The starting design is a 116-residue nanobody (VHH) modelled against a bacterial cupin domain-containing protein. Structures and outcomes alike are computed predictions, with no assay behind them.

Target sequence: MATAKPTDEKFIIRQLKDLAEARSTCGFRRALFTREDSDRISMSILRIDNSQKHWHNETHEIYYVLDGEGSLELDDDEVPLSPGVAVLVKPGVRHSAKGEVTVLIVGAPPFSQEDIFIEEK

Starting design: QVQLVESGGGLVQPGGRLRLSCAASGFIFKIGVMQWYRQSPGTERELVAAIIIGDGRTDYGDSVKGRFTISRDNAKTTVYLEMNSLKPEDTATYYCSAFIGEINYWGRGTQVTVSS

Numbering runs sequentially along each chain, not by an antibody scheme. The nanobody sits over target residues A22 to T25, where its V33 touches target S24 and T25 and its Q35 hydrogen-bonds to the backbone of target R23. CDR2 reaches target D49 and N50, while CDR3 spreads from target A22 across R29 to F111 and Q113.

## Mutant 1: F99L

Binder F99, in CDR3, rests against target R23, S24 and R29. Were the binder to take on F99L, the predicted result would be a loss of binding, so the starting design stays. The mutant cannot be placed reliably, perhaps because leucine covers less surface and adds no polar interaction in return.

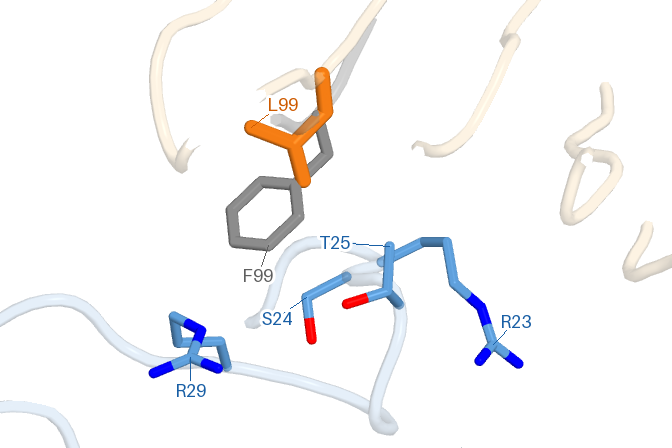
F99L beside target R23, S24 and R29, with the old side chain gray, the new one orange and target residues blue. The close-ups each come from a single predicted structure, whose polar contacts are dashed; some don't hold up in repeat predictions, and the text doesn't count them.

## Mutant 2: F99E

F99E puts an acid where the same ring meets target R23, S24 and R29. The computed verdict is an improved binder, which becomes the running best. E99 still touches target S24 and forms a salt bridge with R29, while binder A50 gains contact with target R23. Charge pairing probably suits this arginine-flanked site better than hydrophobic packing.

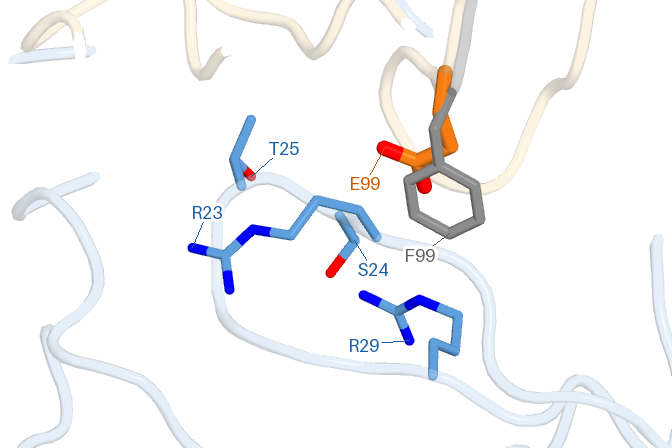
F99E with target R23, S24, T25 and R29.

## Mutant 3: F27Y and V33I

In CDR1, binder F27 grazes target Q113, and binder V33 lies on target R23 and S24. What F27Y and V33I do to predicted binding is essentially nothing, and neither is kept. Y27 remains peripheral, and I33 extends to target T25. There appears to be room for an extra methyl group.

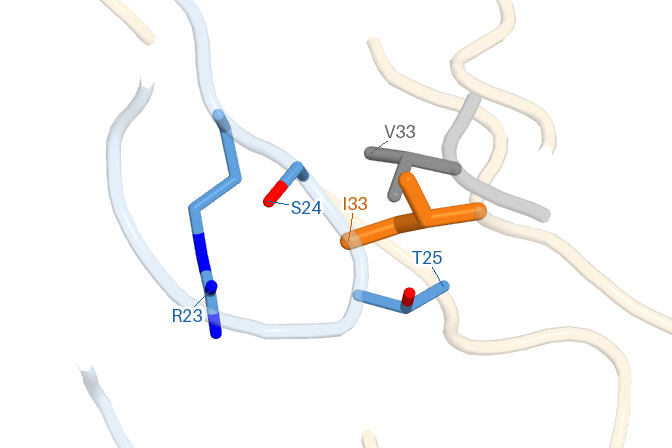
V33I with target R23, S24 and T25.

## Mutant 4: F27L and A50L

F27L replaces the ring near target Q113, and A50L enlarges a CDR2 residue touching target R23. If both are introduced, the predicted verdict is no real change, and the running best stands. Each leucine keeps its predecessor's partner, but target R23 loses its hydrogen bond from binder Q35 and its salt bridge with binder D59. D59 also escapes the like charge of target D49, so the effects may offset one another.

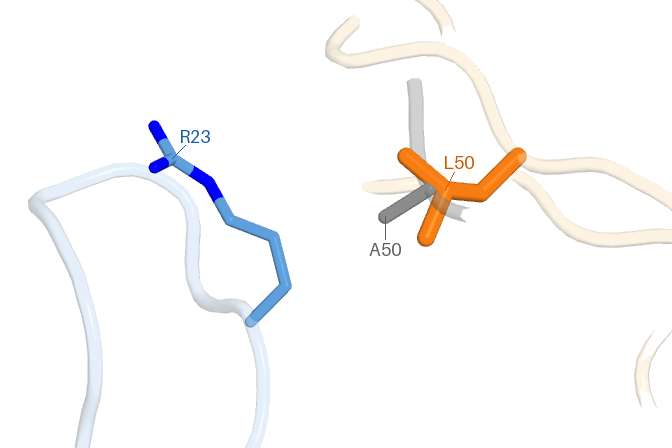
A50L beside target R23.

## Mutant 5: I31V and G101R

Binder I31, in CDR1, contacts target I116 and I118, while binder G101, in CDR3, skims target F111 and I116. When I31V and G101R are modelled, the complex is about as stable as before, and neither carries forward. V31 keeps both partners. R101 lies along target H54, F111 and I116, hydrogen-bonds to H54 and pairs with target E61. These contacts do not explain the flat result, though confining and desolvating an arginine can be costly.

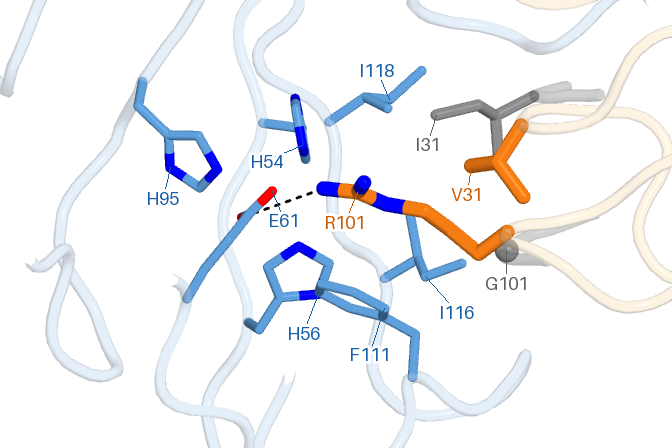
G101R and I31V with target H54, E61, F111, I116 and I118.

## Mutant 6: Q35R

Binder Q35, in CDR1, leans on target R23 and hydrogen-bonds to its backbone. Were the binder to adopt Q35R, the result would be a large loss of predicted binding, so glutamine stays. No dependable pose emerges. A longer, positive side chain probably disrupts the backbone bond and repels the target arginine.

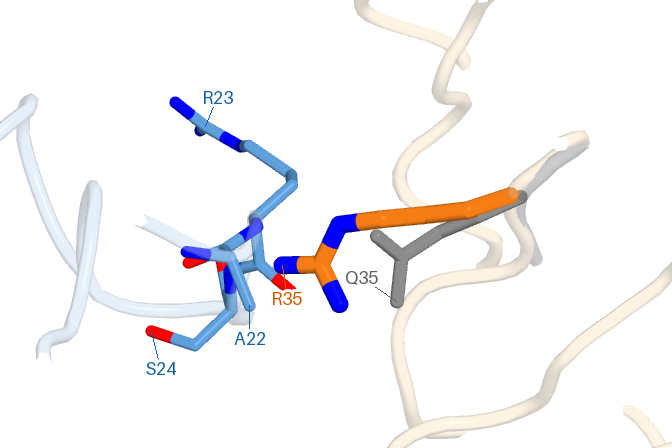
Q35R laid onto the earlier design's pose, with target A22, R23 and S24.

## Mutant 7: V33F

V33F places a ring where the binder's valine meets target R23 and S24. The computed verdict is a severely impaired binder, and it is dropped. Its placement is too uncertain to yield contacts. Since isoleucine is tolerated alongside F27Y, the likely limit is size or shape.

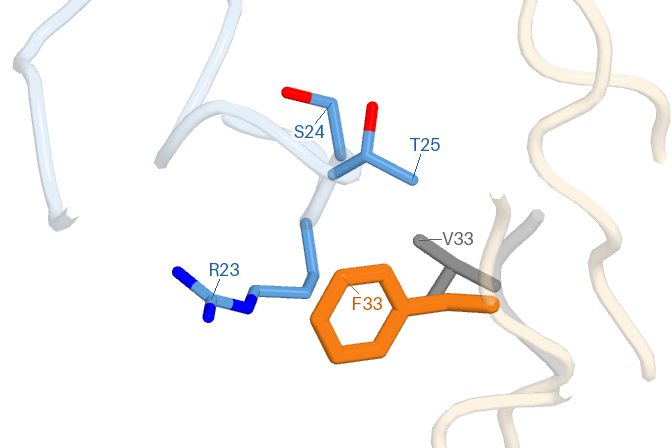
V33F with target R23, S24 and T25.

## Mutant 8: E99K

E99K reverses the charge of the binder residue that touches target S24 and pairs with R29. What it does to predicted binding is reduce it sharply, so E99 remains. The complex has no trustworthy pose. With glutamate better than phenylalanine, leucine worse, and lysine far below glutamate, this position appears to favor a charge opposite to that of target R29.

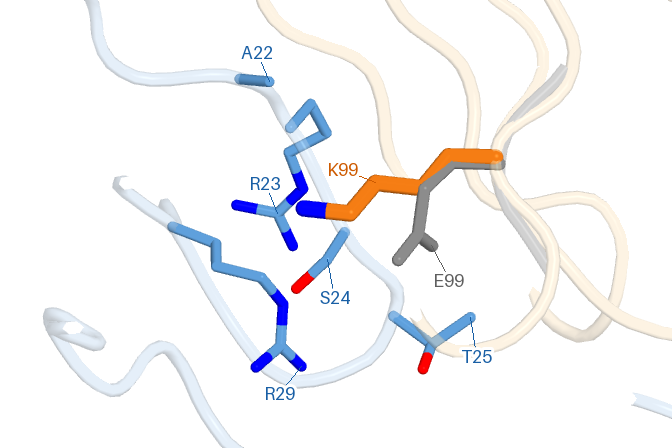
E99K laid onto the earlier design's pose, with target R23, S24 and R29.

## Mutant 9: E102A

Binder E102, in CDR3, contacts target R29 and F111, with a salt bridge to R29 and hydrogen bonds to target S42 and S44. If E102A is introduced, the expected verdict for binding is little change, and glutamate is retained. A102 keeps only the packing against target R29. The glutamate's polar bonds may just repay the cost of taking it out of water.

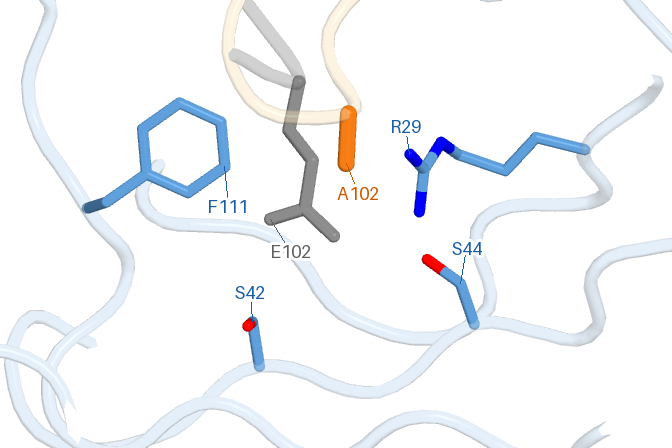
E102A with target R29, S42, S44 and F111.

## Mutant 10: G32R

Binder G32, in CDR1, only brushes target T25. When G32R is modelled, the complex is stabilized, giving a new running best. R32 lies against target T25, despite the nearby positive charge of target R29, and the nanobody shifts. Binder L47 gains contact with target F28, and binder D55 and R57 hydrogen-bond to target Q52 and the T25 backbone, respectively. Binder I31 leaves target I116 and I118, and binder E102 loses its packing against target R29. The benefit may come from this reseating as a whole.

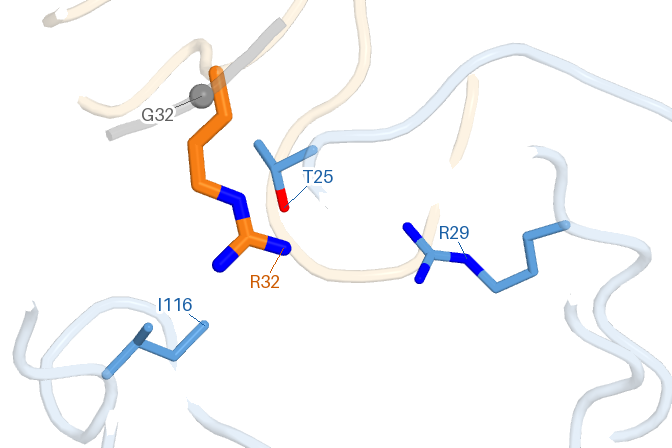
G32R with target T25, R29 and I116.

## Mutant 11: R57Y and N104F

Binder R57, in CDR2, hydrogen-bonds to the backbone of target T25 and N50 but sits near the like charge of target R23. Binder N104, in CDR3, hardly reaches target A22 and R23. Were the binder to take on R57Y and N104F, predicted binding would improve, and both carry forward. Y57 rests on target N50, and F104 covers target A22, R23 and R29. Relief of repulsion and added aromatic packing could each help, but the pair does not separate them.

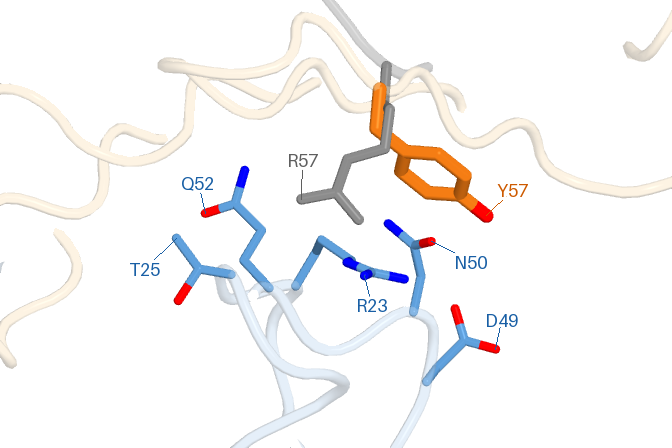
R57Y with target R23, T25, D49 and N50.

## Mutant 12: I103V

I103V shortens a CDR3 residue lying along target T34, R35 and E36. The predicted verdict is an equivalent binder, so isoleucine stays. V103 touches only target E36, while the backbone of binder K30 gains a hydrogen bond to target Q113. Either the lost loop contacts matter little or the new bond may compensate.

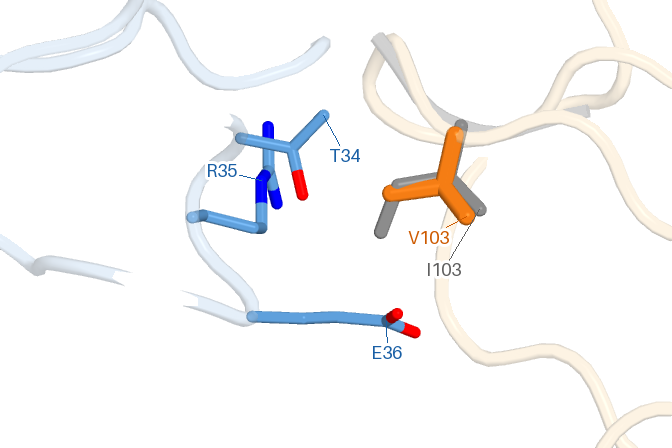
I103V with target T34, R35 and E36.

## Mutant 13: Y57H

Y57H exchanges the binder ring on target N50 for a smaller one. Relative to the running best, it does essentially nothing to computed binding and is not kept. H57 holds the same contact, suggesting that either ring serves. New interactions elsewhere, including a salt bridge from binder K30 to target E114, bring no evident gain.

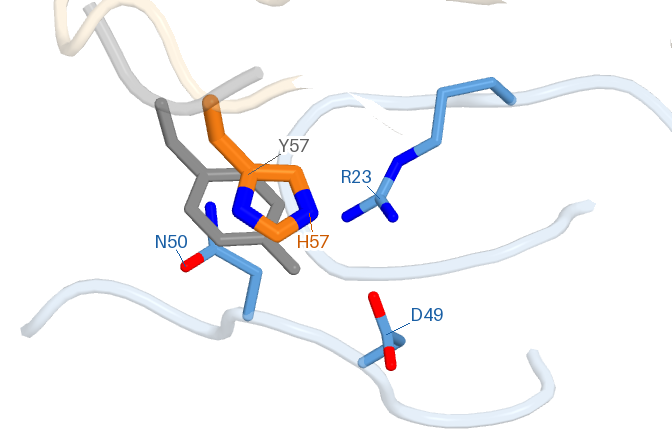
Y57H with target R23, D49 and N50.

## Mutant 14: I52L

Binder I52, in CDR2, sits against target T25. If I52L is introduced, the modelled verdict is no appreciable change, and the running best stands. L52 keeps target T25 and adds Q52, while binder F27 settles on target Q113. The branching of this side chain seems unimportant.

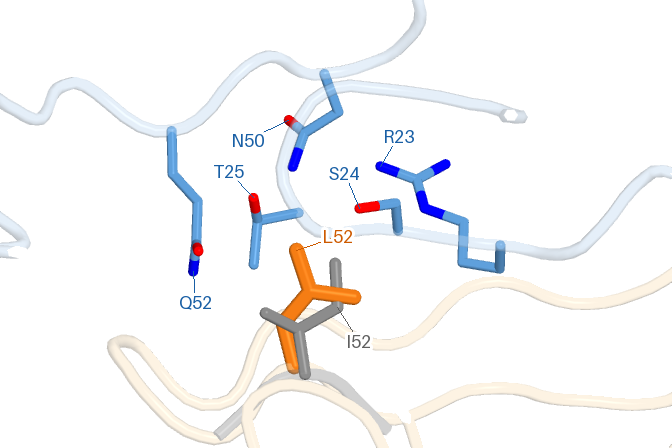
I52L with target T25, N50 and Q52.

## Mutant 15: F104D

Binder F104 spans target A22, R23 and R29. When F104D is modelled, the complex is strongly destabilized, so phenylalanine stays. D104 forms a salt bridge with target R29, but the ring's packing disappears, and binder E99 loses its hydrogen bond and packing with target S24. With E99 already pairing with that arginine, surface coverage is probably worth more here than another acid.

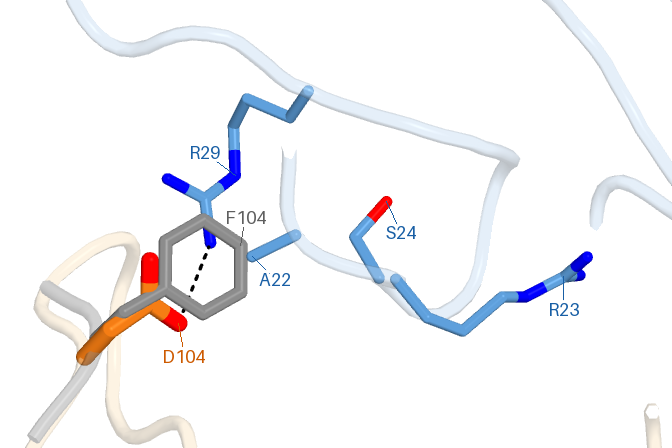
F104D with target A22, R23, S24 and R29.

## Mutant 16: I52Y

I52Y brings a large, hydroxyl-bearing ring to the binder's contact with target T25. Were the binder to adopt it, predicted binding would be about the same, and I52 is retained. Y52 touches target R23, T25 and Q52, and hydrogen-bonds to R23 and the backbone of S24, T25 and N50. However, binder R32 loses its packing on target T25, and binder Y37 moves its hydrogen bond from the backbone of target R23 to that of E21. Gains and losses plausibly cancel.

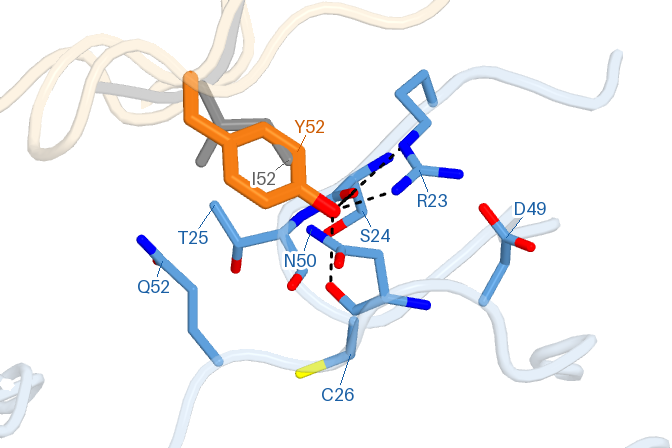
I52Y with target R23, S24, T25, N50 and Q52.

## Mutant 17: E102D

E102D shortens the binder acid that now touches target F111 and makes a backbone hydrogen bond to target R29. The computed verdict is an improved binder, and the mutation is kept. D102 preserves both contacts, meets target T34 and hydrogen-bonds to the backbone of target R35, although binder R32 again lies near target R29. Since alanine is neutral in the earlier pose, the gain probably reflects the shorter side chain's fit to this loop more than charge itself.

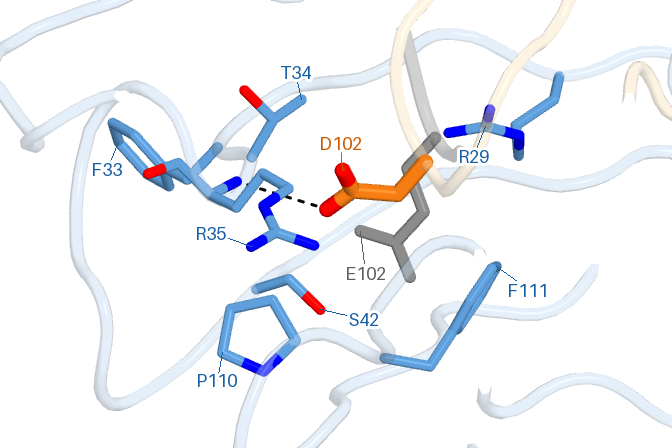
E102D with target R29, T34, R35 and F111.

## The resulting design

The best design is mutant 17, which carries G32R, R57Y, F99E, E102D and N104F. It is predicted to bind far better than the starting design, through a confidently modelled interface.

Final sequence: QVQLVESGGGLVQPGGRLRLSCAASGFIFKIRVMQWYRQSPGTERELVAAIIIGDGYTDYGDSVKGRFTISRDNAKTTVYLEMNSLKPEDTATYYCSAEIGDIFYWGRGTQVTVSS

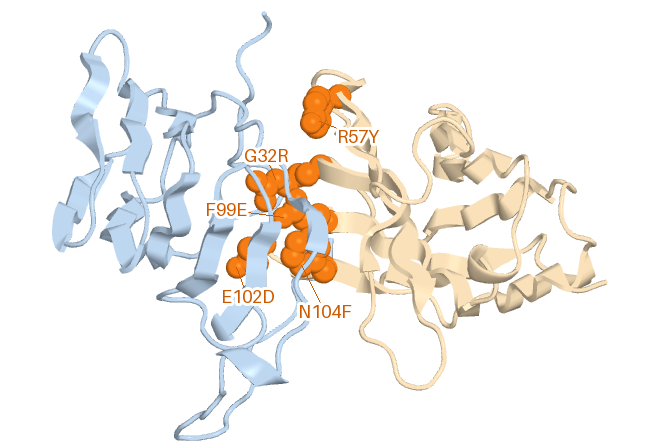
The whole final complex, with the target pale blue, the binder pale orange and side chains that differ from the start as orange spheres.

The predictions favor a binder that covers target A22 to T25 and complements the arginines R23 and R29 with both charge and packing. In the binder's CDR3, that means glutamate at 99 to pair with target R29, a broad hydrophobic side chain such as phenylalanine at 104, and a short acid at 102 to reach the backbone of target R35. In CDR1, they favor arginine at 32 against target T25, a small branched residue at 33, and glutamine at 35 to hold the target backbone.

Binder positions 27, 52 and 103 tolerate the substitutions tried, and 57 accepts tyrosine or histidine about equally. The predictions argue against positive charge at binder 35 or 99, leucine at 99, a bulky ring at 33, and trading the ring at 104 for an acid. Extra hydrogen bonds and salt bridges alone are a poor guide, since several mutants gain them with no improvement in predicted binding.